Q: The target is the Mu-like prophage protein gp16 from Campylobacter, or possibly one domain of it.

Target sequence: MTKTDIEALKKDYIKLIQTLKTSKFPDDDSRYMYMQANFGKTSLKDMNIDELRTMLDFLGGRLWHRKKKNPNEKATKKQIIMMGEIWKEVARNKTGLALRNFVARVCKRSAPLHLEYLNKEEASTVIIALRRWKNAEQQRDI

Starting binder sequence: SEFIDVFERILQMIRSPEFEDMSSEEQERAFIKYKREAVRIFKNMSPEERERAKEALSGSEILRDLYRIVVN

Modelled complex:
Amino acid sequence: MTKTDIEALKKDYIKLIQTLKTSKFPDDDSRYMYMQANFGKTSLKDMNIDELRTMLDFLGGRLWHRKKKNPNEKATKKQIIMMGEIWKEVARNKTGLALRNFVARVCKRSAPLHLEYLNKEEASTVIIALRRWKNAEQQRDI
Amino acid sequence: SEFIDVFERILQMIRSPEFEDMSSEEQERAFIKYKREAVRIFKNMSPEERERAKEALSGSEILRDLYRIVVN
Repeated sequence: MTKTDIEALKKDYIKLIQTLKTSKFPDDDSRYMYMQANFGKTSLKDMNIDELRTMLDFLGGRLWHRKKKNPNEKATKKQIIMMGEIWKEVARNKTGLALRNFVARVCKRSAPLHLEYLNKEEASTVIIALRRWKNAEQQRDI
Repeated sequence: SEFIDVFERILQMIRSPEFEDMSSEEQERAFIKYKREAVRIFKNMSPEERERAKEALSGSEILRDLYRIVVN
């Protein structure tokens, strides 16, 4: 593909992502956290085609057949901190066991003993669920 | 085919200046309308028609990805 063809294709992917983003991210901060953790980028325009397709896959509920993902990309320190901070805000039972049970439900697998062993996509999914819970708590207080 | 035409119309829509001027909510609603139309057509297609359409859409990375988003 030529450089011009690649840029046109990227524009198409960016427009699709922008069309679908509101159905998956509860707020802009969740989207920003996801992009930073998974790609190290703050703008869709800085992402390559493979990264854009990965994000589109995430938005589509991971129903797509893609070549091998790297499940060993560990959650970032920022993701781990964010999970802990939101957990303290929303959970009545703040024990590590309760958090691990929540993580297991969200990720649909046994939670690792230490949250540092979650991958970036799993951590993003947990953070999204926690932010939805936090938002629901705020509405309940009305 | 009627099914493939929906996917080409989605691409034409997202590339259009009018779509770029829409709000995020309007853009999502417009996409969902096309998705519902594609699903309706897909449900009335034979397994052979579905496989031919999937193969035809696989000639383009973005059409292949759109197919997967639209048809679960």

A: All structures and binding effects that follow come from computation rather than measurement.

Q: The first variant is E61M. In helix 5 of the binder, E61 forms a salt bridge with target R53. What does methionine do there?

A: It is predicted to strengthen binding, and this variant becomes the parent sequence. M61 packs against target Y13 and R53, with a backbone hydrogen bond to Y13. A flexible nonpolar side chain lying against the ring and the arginine's stem probably offers more than the charge pair did.

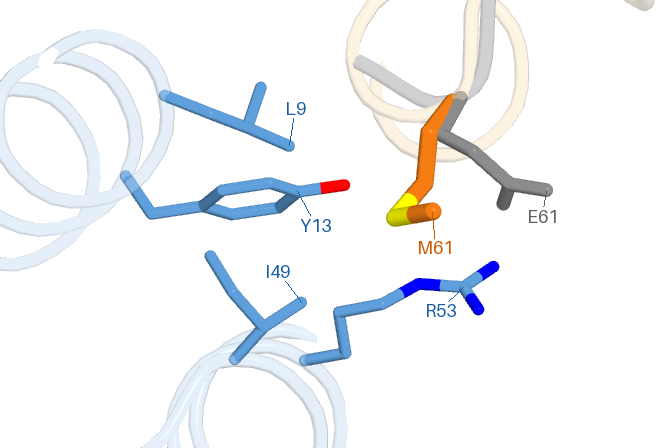
Binder E61M near target Y13 and R53, with the old side chain gray, the new one orange and target residues blue. Dashes in these pictures mark polar contacts in a single prediction; the discussion ignores those that don't recur across predictions.

Q: Next door, binder I62 nestles against target L9, D12, Y13 and L16, and its backbone hydrogen-bonds to Y13. How does I62V fare?

A: It scores level with the parent sequence, which stays in place. Valine keeps the packing and hydrogen bond with Y13 but loses the other contacts. Apparently a slightly smaller branched hydrophobe is enough.

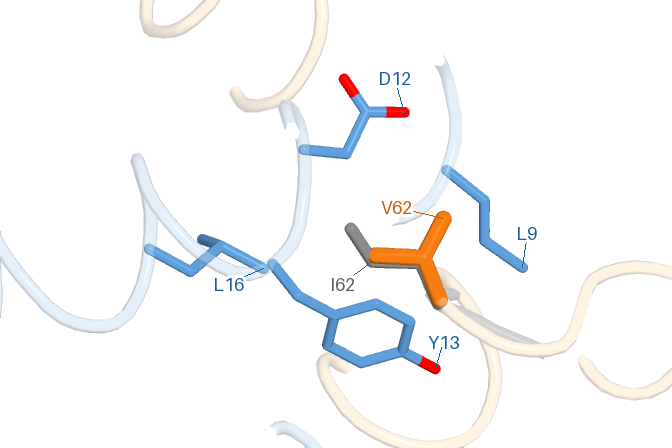
Binder I62V beside target L9, D12, Y13 and L16.

Q: What about D65S with L66F, also in helix 5? D65 packs against and hydrogen-bonds to target Y13 and pairs with R53, though it lies near the like-charged D57. L66 rests on target L16.

A: The pair is predicted to be strongly deleterious, and no reliable bound arrangement emerges. Serine cannot form the salt bridge and phenylalanine may crowd L16, but either mutation could be responsible.

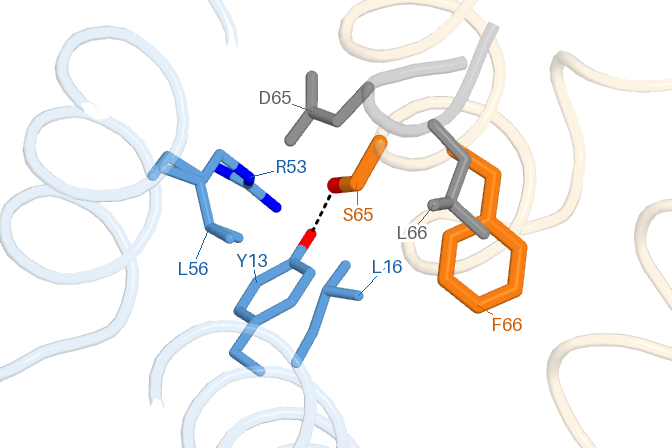
Binder D65S and L66F with target Y13, L16, R53 and L56.

Q: Another variant combines D65E, at that site by Y13 and R53, with E20Q in helix 2, where binder E20 has a salt bridge to target K15. What happens?

A: It scores far below the parent sequence. Q20 only grazes K15. E65 still pairs with R53 and packs on Y13, but the hydrogen bond to Y13 disappears, and binder M61 loses that tyrosine too, despite some new packing elsewhere. The longer acid may disturb the fit around Y13, although E20Q could contribute.

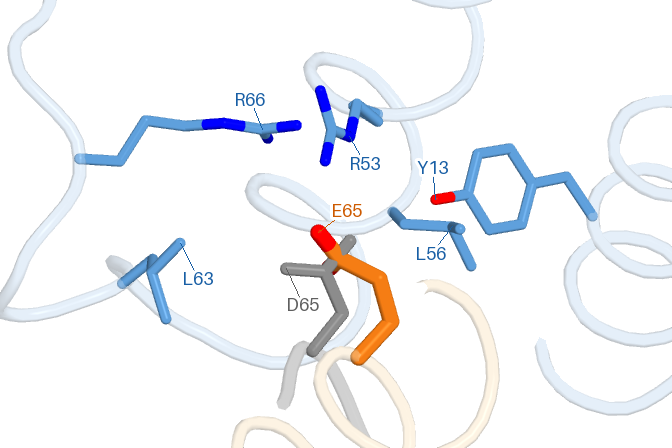
Binder D65E near target Y13, R53 and L56.

Q: And I62W with N72E? I62 sits among target L9, D12, Y13 and L16, while N72, the binder's last residue, just brushes target R62.

A: Predicted binding weakens sharply, and the binder cannot be placed with any certainty. Tryptophan may be too bulky for the site, but its effect cannot be separated from that of the added terminal charge.

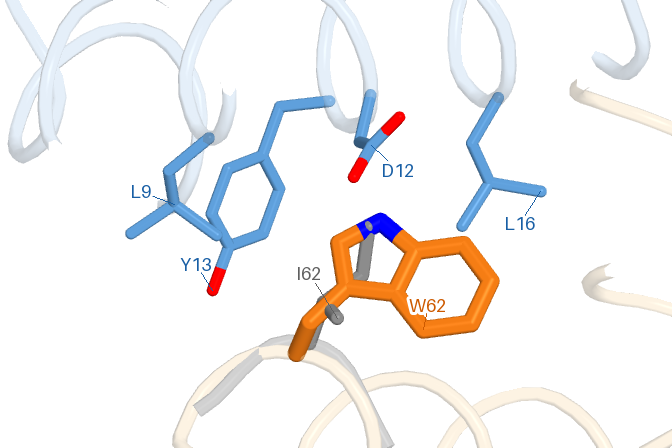
Binder I62W beside target L9, D12, Y13 and L16.

Q: In binder helix 3, F31 lies against target T19 and L20. What is the prediction for F31K?

A: It is strongly deleterious. K31 hydrogen-bonds to the backbone of T19, but the ring's packing is gone, and binder I62 loses target L16. One polar contact is probably a poor exchange for covering a hydrophobic patch.

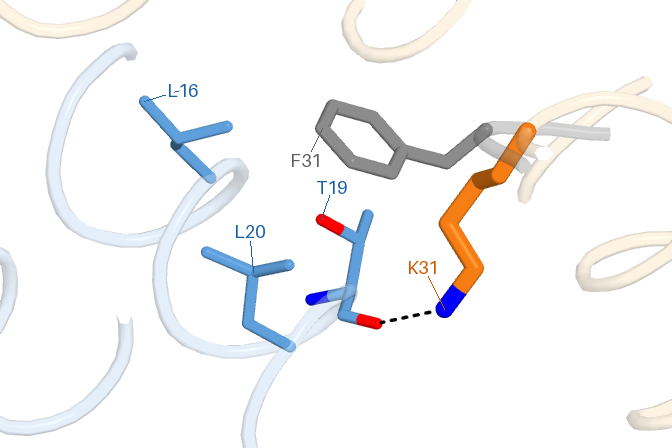
Binder F31K near target L16, T19 and L20.

Q: Next come Q27F and L66Q. Binder Q27, in helix 3, has only a glancing contact with target T19, and L66 sits against target L16. How do they score?

A: Far below the parent sequence, with no dependable model of the complex. Putting a polar amide against L16 is a plausible cause, though the new ring at 27 may matter as well.

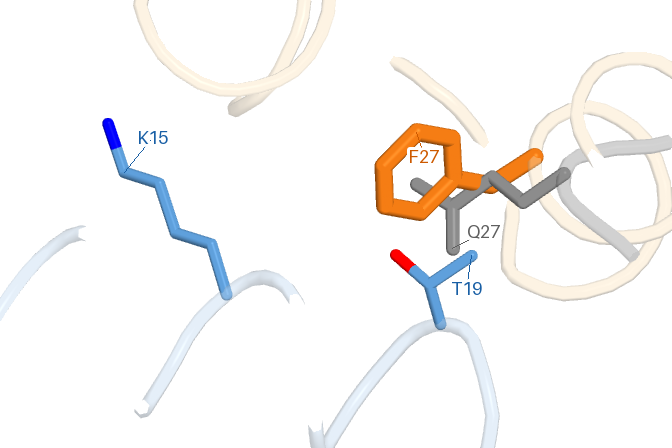
Binder Q27F near target K15 and T19.

Q: Suppose E20A and Q27G trim away the binder's salt bridge to target K15 and the side chain skimming T19?

A: The variant is predicted to be neutral and is not carried forward. A20 has no lasting contact, G27 remains marginal, and binder F19 stops packing on T19. Those contacts seem dispensable here, which makes D65E the likelier problem in the earlier variant with E20Q.

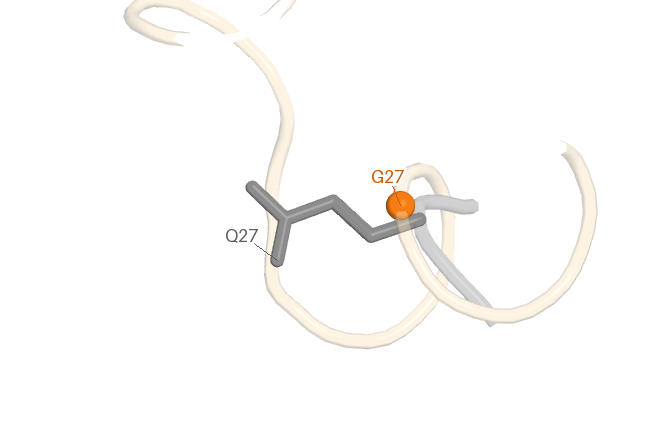
Binder Q27G, with no target residue close enough to be drawn.

Q: What if F19I and F31A replace two binder rings? F19, in helix 2, leans on target T19, and F31 covers T19 and L20.

A: That is predicted to weaken binding. Both replacements hardly reach their former partners, and new packing by binder Q27, E28 and M61 does not make up for it. Lost hydrophobic coverage is the likely cost, though the two shares are unknown.

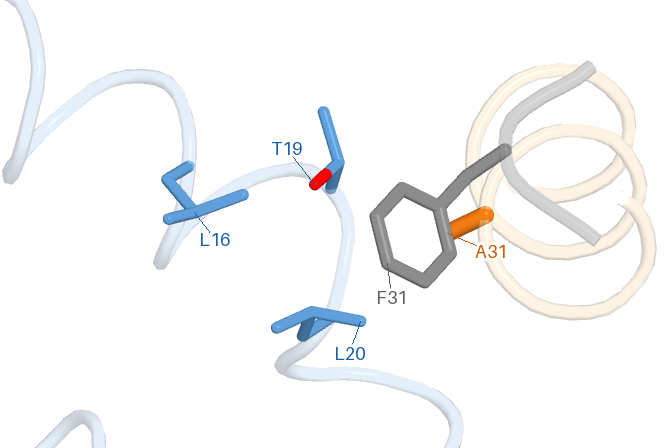
Binder F31A near target L16, T19 and L20.

Q: D65N comes alone, turning the binder acid that engages target Y13 and R53 into an amide. What follows?

A: The variant falls far below the parent sequence in score, and its bound position is unresolved. Asparagine has nearly the same shape, so the negative charge facing R53 appears important. Given the D65E variant, side-chain length may matter too.

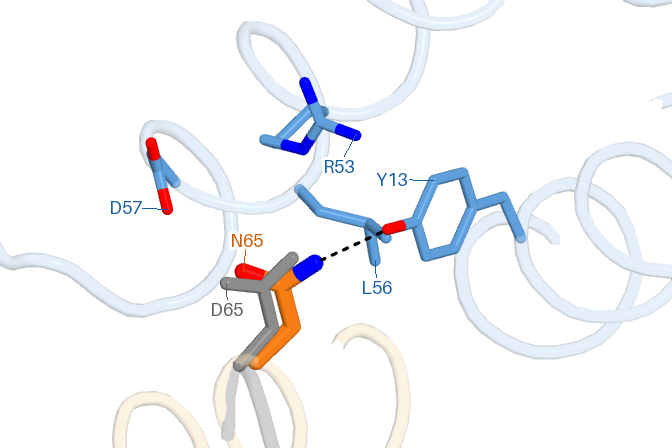
Binder D65N with target Y13, R53, L56 and D57.

Q: How about I14L with F31L? I14, in binder helix 1, packs against target K15 and L16, and F31 against T19 and L20.

A: Together they are predicted to be deleterious. L14 keeps L16 and makes a backbone hydrogen bond to K15, while L31 retains both partners. Binder I62 loses L16, so the hydrophobic side chains may interlock less well, but the contacts give no clear explanation.

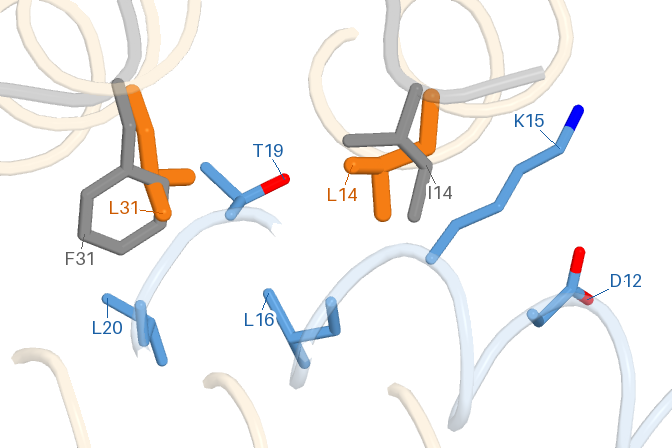
Binder I14L and F31L with target D12, K15, L16, T19 and L20.

Q: F19H and Q27K both lie by target T19, which binder F19 packs against and Q27 only skims. What is their effect?

A: This variant scores above the parent sequence and takes its place, with both mutations retained. H19 hydrogen-bonds to T19 and packs against target K15, while K27 now packs on T19. Threonine has both a hydroxyl and a methyl, so a polar ring and a long aliphatic stem may suit it well. Neither mutation can be credited alone.

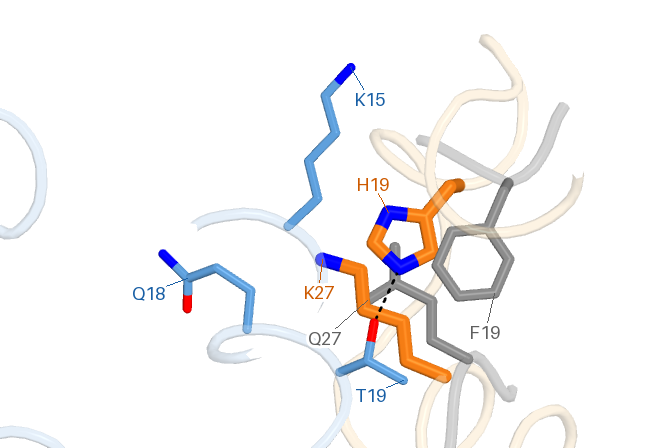
Binder F19H and Q27K with target K15, Q18 and T19.

Q: On this new parent sequence, what does F31S do to the binder ring covering target T19 and L20?

A: Binding is predicted to weaken. S31 scarcely reaches either residue, and binder E28 loses its hydrogen bond to target T22. As with the other replacements here, the patch seems to favor a large nonpolar side chain.

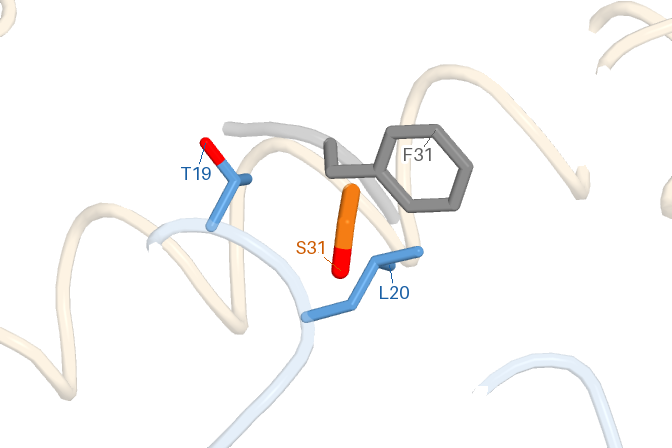
Binder F31S near target T19 and L20.

Q: Now I62W appears with R64W. Binder I62 contacts target L9, D12, Y13 and L16, and R64, also in helix 5, sits near the like-charged target R53. How does this pairing do?

A: It scores below the parent sequence. W62 packs on the same residues but lacks the backbone hydrogen bond to Y13, and binder W64 finds no stable partner. Binder H19 also loses target K15. The bulk at 62 may shift the helix, outweighing any relief from repulsion, though neither mutation is isolated.

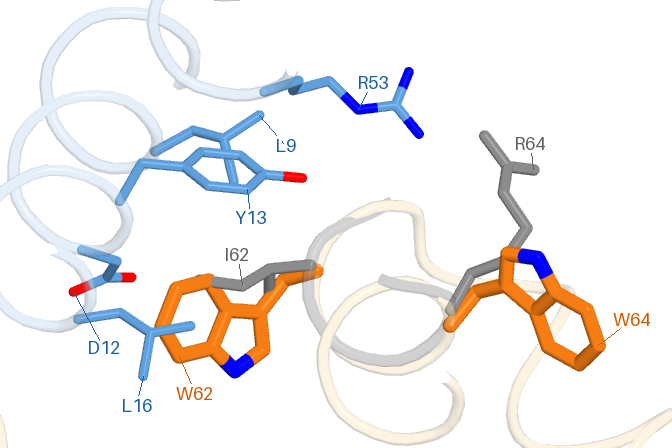
Binder I62W and R64W with target L9, D12, Y13, L16 and R53.

Q: Further along helix 5, binder R68 pairs with target D57 but is also close to R53. What about R68H?

A: The prediction is neutral, so the parent sequence stands. H68 makes no persistent contact. Losing an attraction and a repulsion together may roughly cancel.

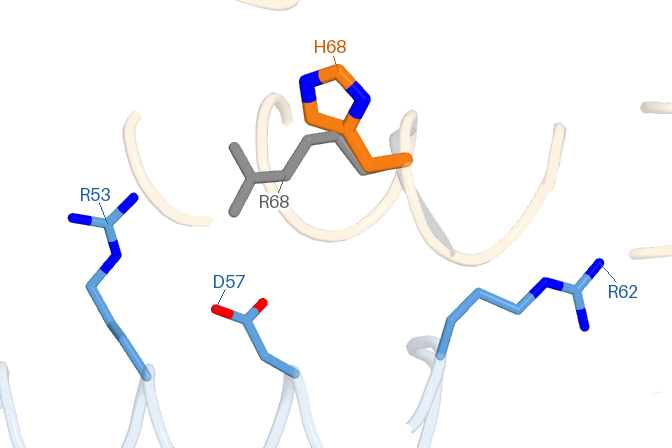
Binder R68H near target R53, D57 and R62.

Q: What does I62K do, given that binder I62 touches the acidic target D12 as well as L9, Y13 and L16?

A: It is predicted to be deleterious. K62 forms a salt bridge with D12 and still packs on L9 and D12, but gives up Y13 and L16. Binder M61 loses Y13 as well. The charge pair probably cannot repay that disruption.

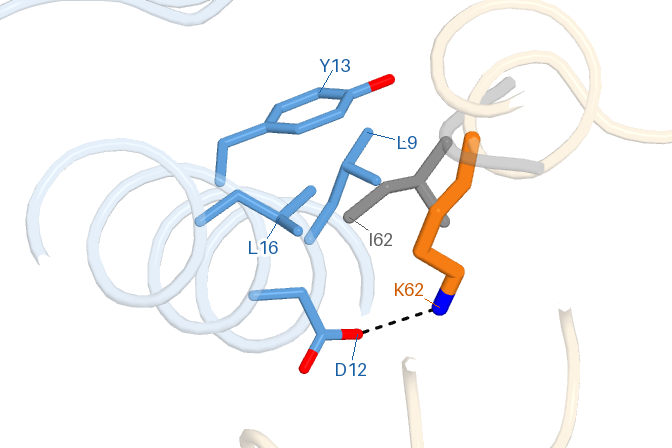
Binder I62K beside target L9, D12, Y13 and L16.

Q: Next are E20D and S24D. In the current parent sequence, E20 has no consistent target contact, and S24, in helix 3, lightly touches target K21 and T22. What is the outcome?

A: The pair is predicted to be beneficial, and both mutations enter the parent sequence. D20 forms a salt bridge with target K15, and D24 with K21. Short acids seem well placed to meet these lysines while leaving the hydrophobic center largely intact, though their separate contributions are unknown.

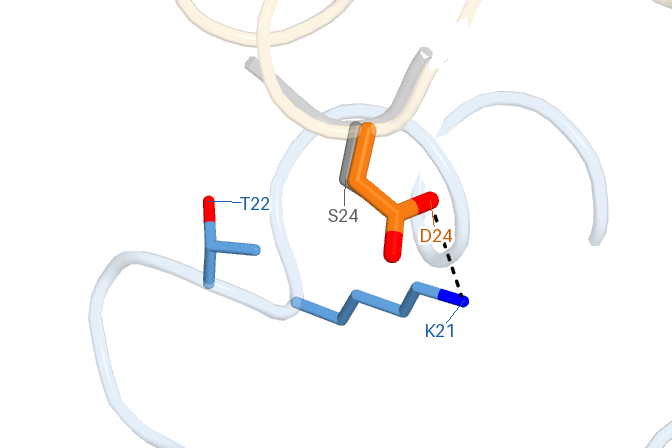
Binder S24D near target K21 and T22.

Q: E48G and S58A are in binder helix 4, where neither original residue holds a contact with the target. How do they score?

A: About the same as the parent sequence, which is kept. Neither replacement engages the target, so these positions probably contribute little to the interface.

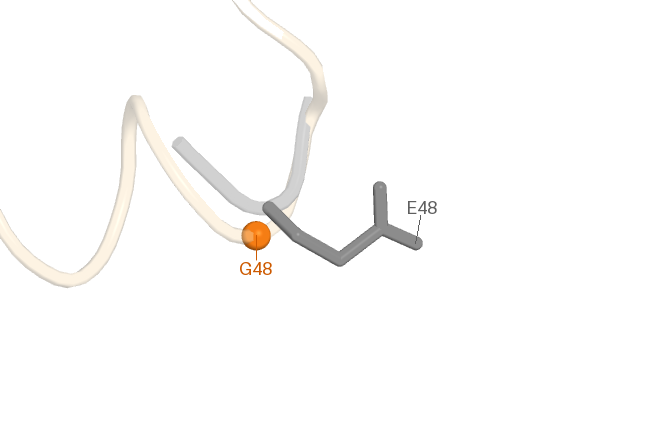
Binder E48G, with no target residue near enough to be drawn.

Q: What about M13E with I62G? Binder M13, in helix 1, grazes target T19, while I62 now packs on D12, Y13 and L16 and keeps its backbone hydrogen bond to Y13.

A: Predicted binding is much weaker. E13 makes no lasting contact, G62 hardly touches target L9 and Y13, and binder I14, H19 and M61 each lose an interaction. Glycine probably leaves a cavity and loosens the helix, although the new charge at 13 could also hurt.

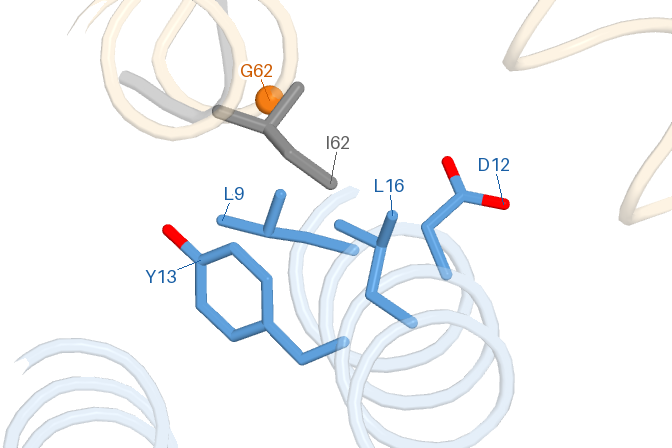
Binder I62G beside target L9, D12, Y13 and L16.

Q: Which design is best overall?

A: The one carrying F19H, E20D, S24D, Q27K and E61M. It scores far above the starting binder, and its interface is predicted with confidence.

Final binder sequence: SEFIDVFERILQMIRSPEHDDMSDEEKERAFIKYKREAVRIFKNMSPEERERAKEALSGSMILRDLYRIVVN

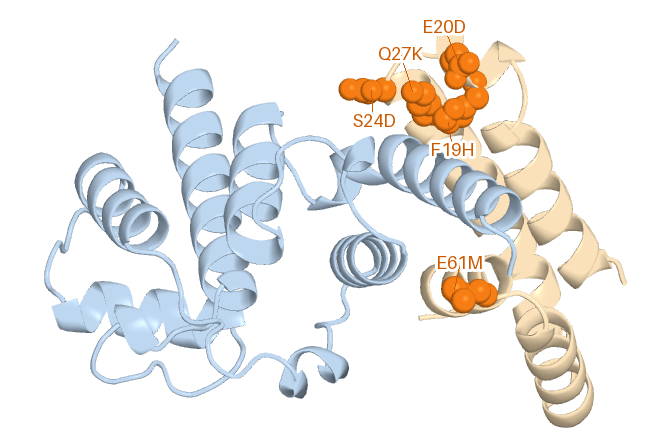
The final complex, with the target pale blue, the binder pale orange and side chains that differ from the start as orange spheres.

Q: So what does this target want from a binder?

A: The predictions favor a hydrophobic center over target Y13, L16, T19 and L20. On the binder, that means phenylalanine at 31, isoleucine or valine at 62, and methionine at 61 against Y13 and R53. Binder I14, L66 and I69 complete the surface, though none is varied alone. Position 65 favors aspartate, which meets both Y13 and R53.

Around that center, the predictions favor binder H19 together with K27 at target T19, and D20 together with D24 facing target K15 and K21. Binder positions 48, 58 and 68 look tolerant of the changes tried.

The clearest things to avoid are a small or charged residue at 31, lysine at 62 and loss of the charge at 65. Tryptophan or glycine at 62, glutamate at 65 and replacements of L66 also look unfavorable, but appear only alongside other mutations. In these predictions, a new polar contact does not pay for lost packing in the center.